User: Which part of the target does this binder cover? The target is the ASCH domain-containing protein from Cohaesibacter, and the binder is a designed miniprotein of 88 residues.
Target sequence: MTKLTAATQAFFDAYLDTLSLQQREAMACRHVAADYFCADEVNANLCADLVLRDEKRASCGLAYWVDSGQERMPQVGDLLIVQNWNRNPVALVELIAVDRLPFRAIDADFAAAEGEGDKSYTWWRAVHWDFFAKEFEEIGGAMRDDVEIITERFRRLWPAA
Starting design: EAGYNGTERRIFIAIIILEKAFRKVKKADPDEADEVREKALKRLRRFGYGKDKKLLKEIKKEIKKQFPDDKEAQKFMIDILEELEKEN

Structure prediction before any mutation:
Amino acid sequence: MTKLTAATQAFFDAYLDTLSLQQREAMACRHVAADYFCADEVNANLCADLVLRDEKRASCGLAYWVDSGQERMPQVGDLLIVQNWNRNPVALVELIAVDRLPFRAIDADFAAAEGEGDKSYTWWRAVHWDFFAKEFEEIGGAMRDDVEIITERFRRLWPAA
Amino acid sequence: EAGYNGTERRIFIAIIILEKAFRKVKKADPDEADEVREKALKRLRRFGYGKDKKLLKEIKKEIKKQFPDDKEAQKFMIDILEELEKEN
């Protein structure tokens, strides 16, 4: 696992400094990662801003990455320090739900929670189908409605509301 | 341009692209090697890899980790990433 940069660690420490000793000790046991969303500057910065505004409260990805052993299975209680494209920390989020389901089973409530575009299912499905299809071009296989997706729902811990 | 996190996924995708290219070069006639290399560079460019210098460093690090005893593979893959980096 990549260690946090000094700036990202300072951001996390600022949050920890708001906690009681007991709360801070509980947070010390959590898995912590830092990353930006998406794969390009415009969308990564947009998604970080959406998280900061509590409009983006979910994310998802192909189960392939976990099933192939390349990524750890996300767990409720995991912490993510959301970064912008330049790797500056923007928000700290906590996973509050993790699910695995076929792509066709993802619904309008999840699309709204992901908070992107016009927040509609129609927009969400088209964009995510295209994105996952591009991943399949490289990993092998093809995008289908029954492809397994891991969904994550999260809440923002920092900055405080 | 979907909105989900994936820096680790992007690292692995880059390595898949580069390893496929290396395997093709090893099987191809020498005259085709430049074309294979250029196609890999175009794919990485299309996925925006040249725009994140820290990601490129992480990919190079992961290449050395995954191919510790294959210096030919390392050189091939890292040379492509360095060319992409120079473009940006």

Reply: It covers a patch that is partly greasy and partly charged. Target residues Phe37, Trp65, Trp85 and Phe131 offer hydrophobic and aromatic surface. Around them sit acidic residues (Asp35, Glu71, Glu135, Glu137, Glu138) and a few basic ones, notably Arg87 and Lys134. The binder meets this patch with its leading loop and helix 1, while helices 2 and 3 add contacts at the edges. The structures and the effects on binding discussed here are all computed by a prediction model; none is measured.

User: The first step is Glu8Asn. Glu8 is on the binder's helix 1, close to target Glu71, so two negative charges face each other. What does the mutation do?

Reply: The design is predicted to bind more tightly, so Asn8 joins the working design. Asn8 now hydrogen-bonds to Glu71. The likely reason is charge: a neutral, polar side chain removes the repulsion and can still bond to the acid.

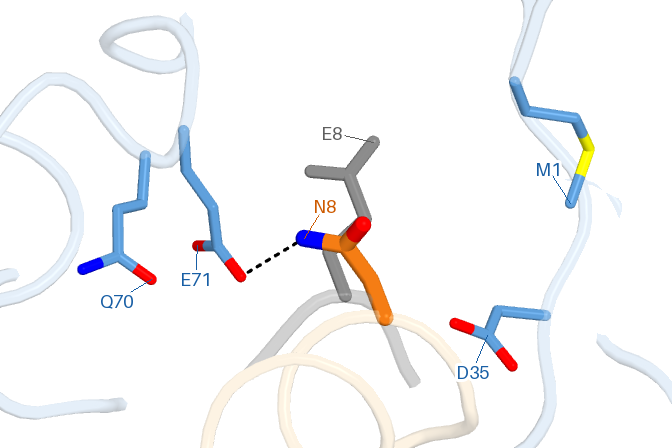
Glu8Asn, with the old side chain in gray, the new one in orange and target residues Met1, Asp35, Gln70 and Glu71 in blue. The close-ups each come from a single predicted structure, whose polar contacts are dashed; the text goes by what most predictions agree on, which may be fewer bonds.

User: Next, three mutations together: Arg9Glu, Ile16Ala and Asp52Tyr. Binder Arg9 lies against target Trp65 and Glu71 and forms a salt bridge with Glu71. Ile16 lightly touches Tyr64, Glu138 and Ile139, and Asp52 lightly touches Trp85.

Reply: Predicted binding is far weaker, and the working design stays as it is. The model no longer settles on a reliable placement for the binder, so there are no new contacts to interpret. Arg9Glu probably contributes, since it sets a negative charge beside Glu71, but the three effects can't be separated.

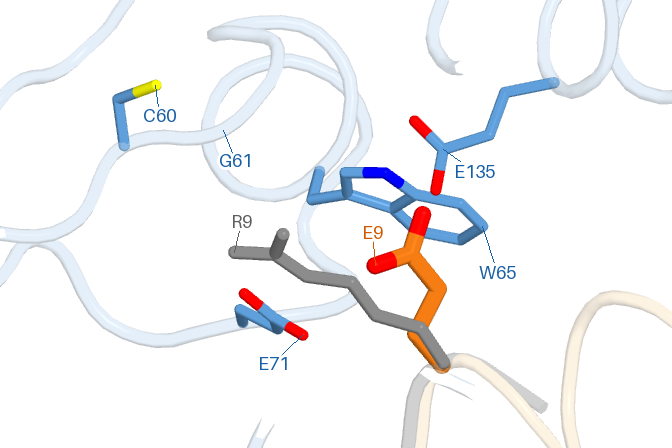
Arg9Glu, with the variant laid onto the earlier design's pose, near target residues Trp65, Glu71 and Glu135.

User: Now Arg10Gln. Binder Arg10, also on helix 1, hydrogen-bonds to target Tyr36 and rests against Ala39 and Trp85.

Reply: This one is predicted to bind more weakly, and Arg10 is kept. Gln10 holds on to the Tyr36 hydrogen bond and the Ala39 contact but loses Trp85. Elsewhere, Phe47 gains contact with Lys134 and Asp52 with Trp85. These modest changes don't clearly explain the loss.

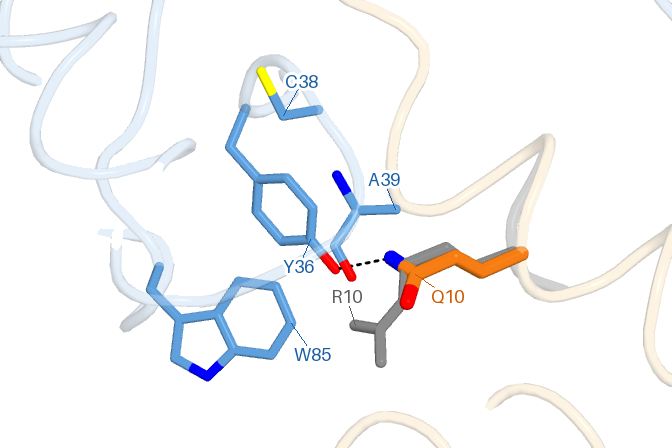
Arg10Gln, near target residues Tyr36, Cys38, Ala39 and Trp85.

User: What about Tyr4Trp? Tyr4 is in the binder's leading loop, against target Phe37 and Ser59.

Reply: There is no clear change in predicted binding, so Tyr4 stays. Trp4 keeps Phe37 and reaches Leu80, Val93, Leu95 and Phe154, while Ala2 loses His128 and Phe47 loses Glu138. Both side chains are large and aromatic, which may be why the pocket accepts either.

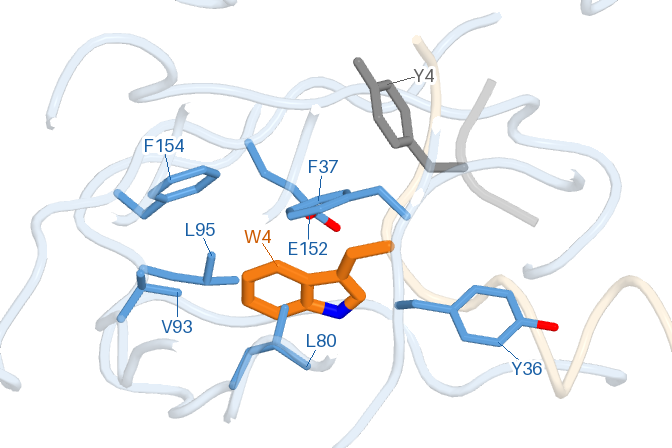
Tyr4Trp, with the old binder laid onto the new pose, near target residues Phe37, Leu80, Val93, Leu95 and Phe154.

User: Back to position 10, this time with Arg10Ala. The starting contacts are the same: Tyr36, Ala39 and Trp85.

Reply: Predicted binding is about level with the working design, which keeps Arg10. Ala10 makes no steady contact with the target. Nearby, Tyr4 gains Leu80, and Thr7 gains a hydrogen bond to Arg87 but loses its packing against Asp35 and Tyr36. Those shifts may offset the missing arginine. They also show that lost contacts at position 10 can't by themselves account for the weaker glutamine variant.

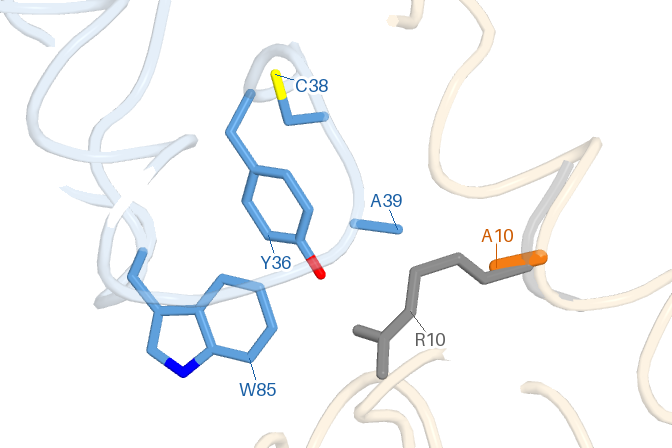
Arg10Ala, near target residues Tyr36, Cys38, Ala39 and Trp85.

User: The next step combines Ala2Arg, Ile16Gln and Lys54Leu. Ala2, in the leading loop, sits against target His128. Ile16 makes its light contacts with Tyr64, Glu138 and Ile139. Lys54, on helix 3, lies along Arg87 despite their like charges.

Reply: The result is a large predicted loss, and none of the three is carried forward. The whole pose shifts. Arg2 finds no steady partner, Gln16 only grazes Glu138, Leu54 only grazes Arg87, and binder Glu58 loses its salt bridge with Arg87. Putting polar glutamine in place of greasy Ile16 may hurt, but nothing here isolates it.

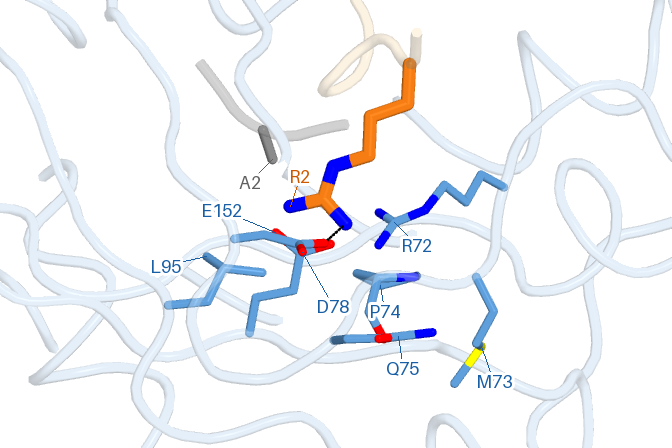
Ala2Arg, with the old binder laid onto the new pose, near target residues Arg72, Met73, Pro74 and Gln75.

User: Then Phe12Leu, on helix 1. Phe12 rests against target Gln70.

Reply: Predicted binding barely moves, so the working design keeps Phe12. Leu12 contacts both Trp65 and Gln70, though Ala2 loses His128. Leucine is smaller but still hydrophobic, which probably explains why it is tolerated.

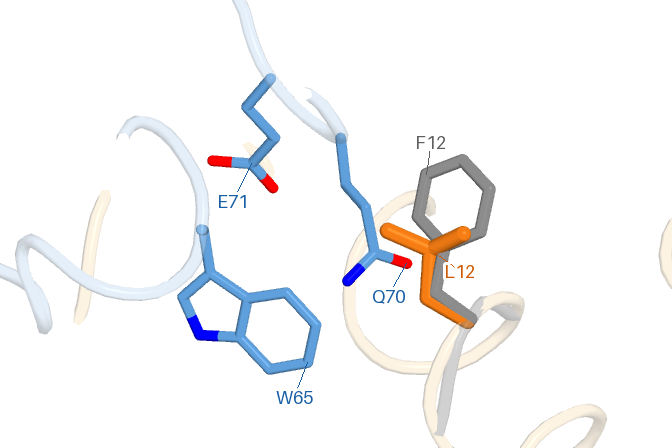
Phe12Leu, near target residues Trp65, Gln70 and Glu71.

User: Another trio: Asn8Leu, Arg9Glu and Arg46His. Asn8 hydrogen-bonds to target Glu71, Arg9 has its salt bridge to Glu71 and its contact with Trp65, and Arg46, on helix 2, has no steady contact.

Reply: It is predicted to bind much more weakly, and the working design is unchanged. Leu8 touches Glu71 but cannot hydrogen-bond to it through its side chain. Glu9 still rests on Trp65, now with its negative charge near Glu71. His46 gains nothing, and the pose shifts. The likely problem is the poor match to acidic Glu71, though the shares of positions 8 and 9 are unknown.

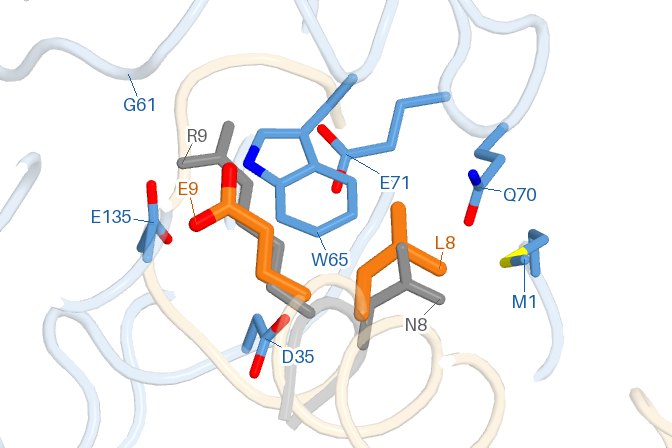
Asn8Leu and Arg9Glu, near target residues Trp65, Gln70, Glu71 and Glu135.

User: Ile13Gly comes next. Binder Ile13, on helix 1, packs between target Trp65 and Glu138.

Reply: This single mutation brings a large predicted loss, so Ile13 remains. Gly13 makes only slight contact with Trp65 and Glu138. Contacts made by Ala2, Thr7 and Arg10 are also disturbed. The simplest inference is that the interface needs the hydrophobic side chain that glycine lacks.

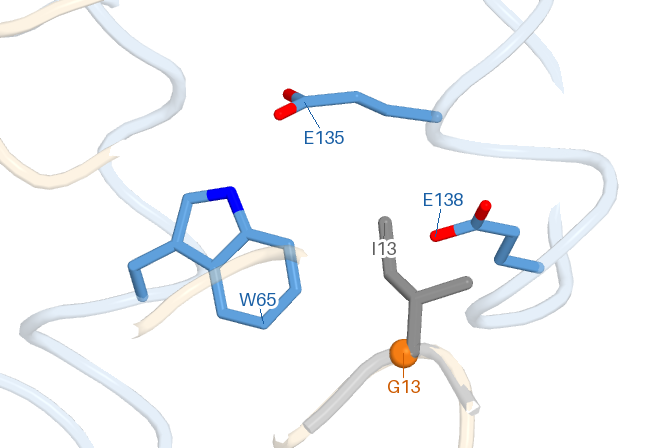
Ile13Gly, near target residues Trp65, Glu135 and Glu138.

User: Now Gly3Ala, Asn8Glu and Lys54His together. Gly3, in the leading loop, has light contact with target Cys38 and His128. Asn8 hydrogen-bonds to Glu71, and Lys54 lies against Arg87.

Reply: Predicted binding is weaker, and all three are dropped. Ala3 moves against Phe37 and Cys47, and His54 stays on Arg87. Glu8 touches Met1 and again places a negative charge near Glu71. That restored repulsion fits the first step, but the other two mutations may also matter.

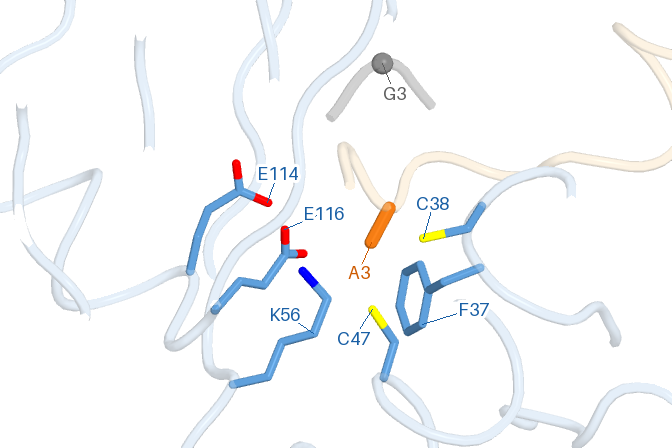
Gly3Ala, with the old binder laid onto the new pose, near target residues Phe37, Cys38, Cys47 and Glu116.

User: Position 9 again, on its own: Arg9Gln. Arg9 still pairs with Glu71 and lies on Trp65.

Reply: The predicted loss is large, and Arg9 stays. Gln9 touches the same two residues and even hydrogen-bonds to Glu71, but the salt bridge is gone. This suggests that the positive charge matters, not just the reach or polarity of the side chain.

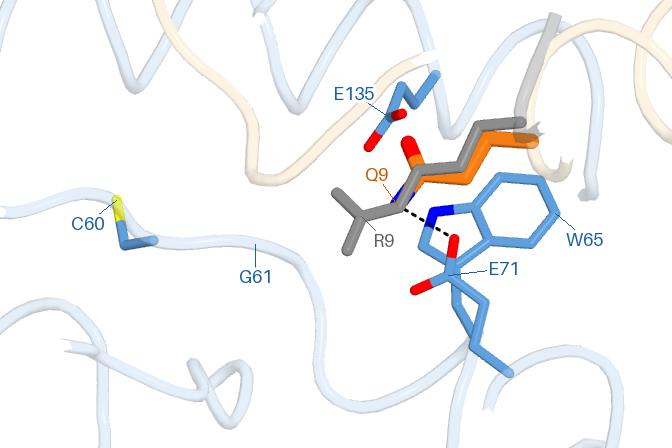
Arg9Gln, near target residues Trp65, Glu71 and Glu135.

User: Next, Glu1Asp, Thr7Lys and Ile13Asp. Glu1 hydrogen-bonds to target Asn43 and also touches Phe131, with Asp40 close by. Thr7 hydrogen-bonds to Asp35 through both backbone and side chain, and packs near Tyr36 and Arg87. Ile13 sits on Trp65 and Glu138.

Reply: Predicted binding falls far below that of the working design, which is retained. No trustworthy placement emerges, so the new contacts can't be read. Asp13 is a plausible culprit, as it swaps a greasy side chain for a negative one near Glu138, but the trio leaves this unproven.

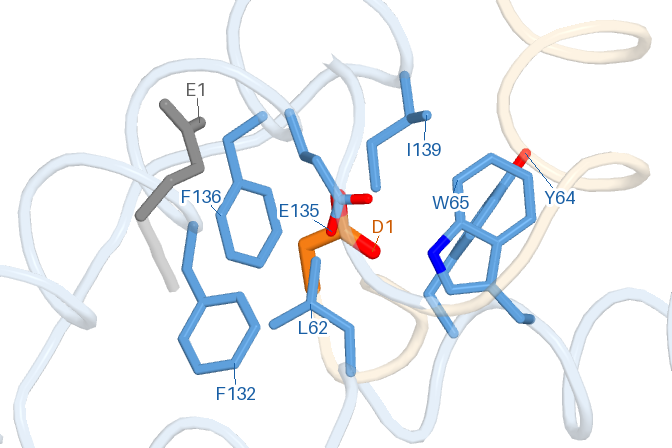
Glu1Asp, with the variant laid onto the earlier design's pose, near target residues Trp65, Phe132, Glu135 and Ile139.

User: And Arg9Trp? It replaces the salt bridge to Glu71 with a large aromatic side chain near Trp65.

Reply: Here too the design is predicted to bind far more weakly, and Arg9 is kept. Trp9 gathers plenty of contact, with Ala39, Trp65, Phe131 and Glu135, and its backbone hydrogen-bonds to Glu71. Yet the pose shifts, and Tyr4 and Thr7 lose contacts. As with glutamine, the missing positive charge is the likeliest reason.

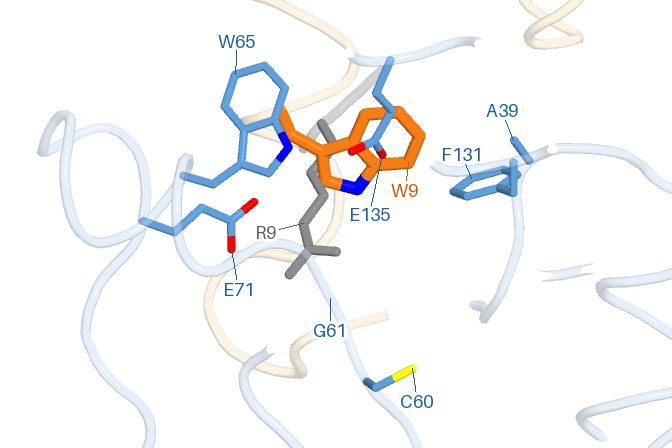
Arg9Trp, near target residues Ala39, Trp65, Glu71, Phe131 and Glu135.

User: The next step is Ile13Leu, Ile16Lys and Glu58Arg. Ile13 contacts Trp65 and Glu138, Ile16 has its light contacts, and Glu58, on helix 3, forms a salt bridge with target Arg87.

Reply: This gives a predicted loss, and the working design stands. Leu13 keeps both of Ile13's contacts, and Lys16 stays loosely near Tyr64 and Glu138. Arg58 gives up the salt bridge and only grazes Met1. Reversing the charge opposite Arg87 is a reasonable explanation, though not an isolated one.

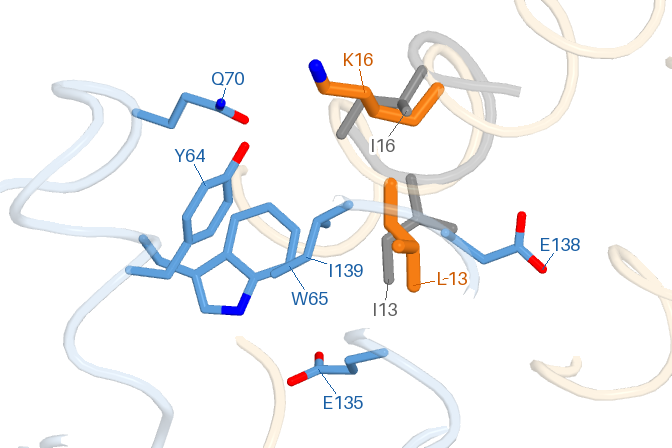
Ile13Leu and Ile16Lys, near target residues Tyr64, Trp65, Glu138 and Ile139.

User: Now Thr7Ser. Thr7 bonds to target Asp35 through backbone and side chain, and packs against Asp35, Tyr36 and Arg87.

Reply: Predicted binding is stronger, and Ser7 enters the working design beside Asn8. Ser7 keeps both kinds of hydrogen bond to Asp35, adds one to Arg87 and still touches Tyr36. Asn5 also gains a hydrogen bond to Glu71, while Lys54 loses Arg87. Serine keeps the hydroxyl group with less bulk, which may suit this tight, polar spot.

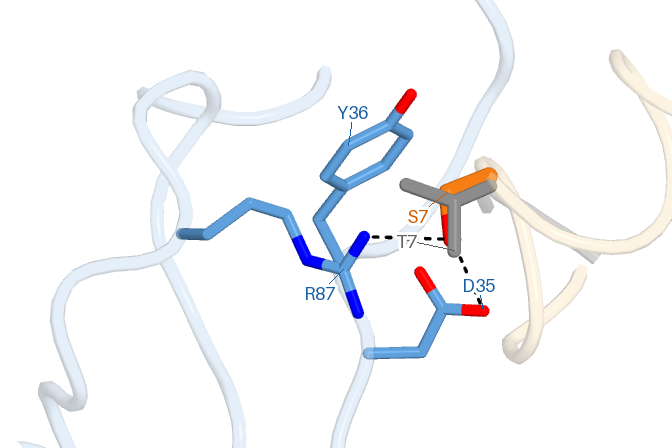
Thr7Ser, near target residues Asp35, Tyr36 and Arg87.

User: Phe12Leu returns, now with Arg46Tyr and Phe47His. Phe12 touches Gln70, Arg46 has no steady contact, and Phe47, on helix 2, lies against Glu138.

Reply: The combination is predicted to bind more tightly, and all three mutations are carried forward. Leu12 contacts Trp65 and Gln70. Tyr46 reaches Lys134 and Glu137, with a hydrogen bond to Glu137. His47 touches Lys134 and Glu138, with a hydrogen bond to Glu138. Polar groups facing this charged edge may help, but the gain belongs to the set: Leu12 alone made no clear difference in the earlier background, and the other two are untested singly.

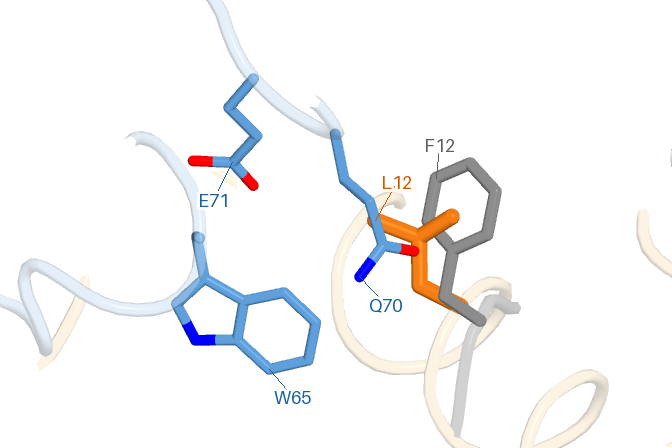
Phe12Leu, near target residues Trp65, Gln70 and Glu71.

User: What follows from Gly6Pro, Arg43Gly and Asp52Gln? Gly6 makes backbone hydrogen bonds to target Asp35 and Tyr36. Arg43, on helix 2, forms salt bridges with Glu137 and Glu138, and Asp52 lightly touches Tyr36 and Trp85.

Reply: A large predicted loss follows, and none of these is kept. Once more the model finds no dependable placement. Proline has less capacity for backbone hydrogen bonding than glycine, so Gly6Pro may be damaging, but losing Arg43's charge could be as well.

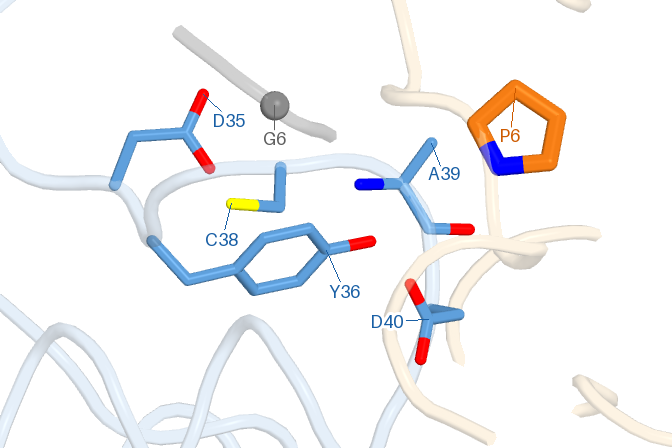
Gly6Pro, with the variant laid onto the earlier design's pose, near target residues Asp35, Tyr36 and Cys38.

User: And Ile16Val by itself? In the current working design, Ile16 packs against target Trp65.

Reply: It is predicted to bind more weakly, so Ile16 stays. Val16 loses Trp65 and only brushes Glu138. Asn8's hydrogen bond to Glu71 and Lys20's salt bridge with Glu138 also disappear. Valine is slightly smaller, and that probably costs the contact with Trp65.

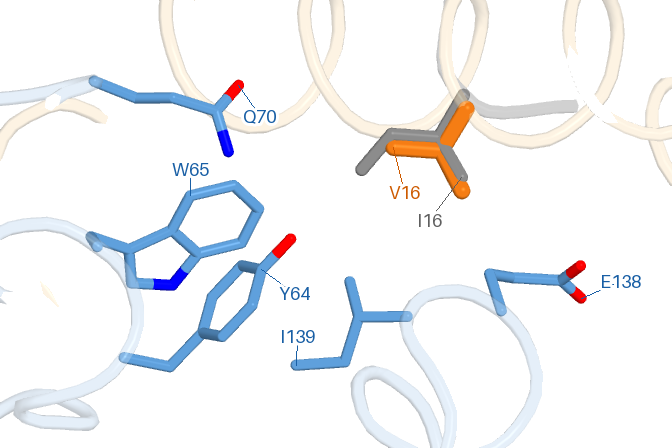
Ile16Val, near target residues Tyr64, Trp65, Glu138 and Ile139.

User: Which design comes out best, and how does it compare with the start?

Reply: The best is the working design with Ser7, Asn8, Leu12, Tyr46 and His47. It shows a large predicted gain over the start, with a confidently modelled interface.
Final design: EAGYNGSNRRILIAIIILEKAFRKVKKADPDEADEVREKALKRLRYHGYGKDKKLLKEIKKEIKKQFPDDKEAQKFMIDILEELEKEN

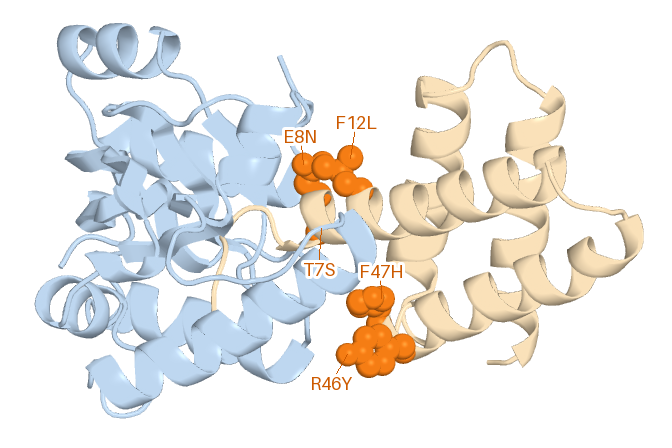
The whole final complex, with the target in pale blue, the binder in pale orange and the side chains that differ from the start as orange spheres.

User: So what does this target want from a binder?

Reply: The predictions favor matching each part of the patch with its own chemistry. Opposite Glu71, position 9 wants arginine: glutamine and tryptophan each cost a great deal alone, despite keeping contact. Position 8 favors neutral, polar asparagine over glutamate, and leucine appears only in a weaker combination.

Along Trp65, positions 13 and 16 favor isoleucine. Glycine at 13 and valine at 16 are each worse alone; the polar, charged or smaller replacements tried there in groups also fare worse, without proof of blame. Position 12 accepts phenylalanine or leucine.

Near Asp35 and Arg87, a small hydroxyl side chain suits position 7, with serine ahead of threonine. It seems prudent to leave Gly6 alone for its backbone bonds, and to keep Glu58 facing Arg87 and Arg43 facing Glu137 and Glu138, though none of these was tested singly. Tyr46 and His47 look useful beside Lys134 and the same acids, but only as part of a set.

Position 4 takes either large aromatic tried. Position 10 is harder to read, since alanine is tolerated and glutamine is not. Above all, avoid negative charge beside Glu71, avoid trimming the greasy contacts on Trp65, and don't take a larger contact area as a substitute for the right charge.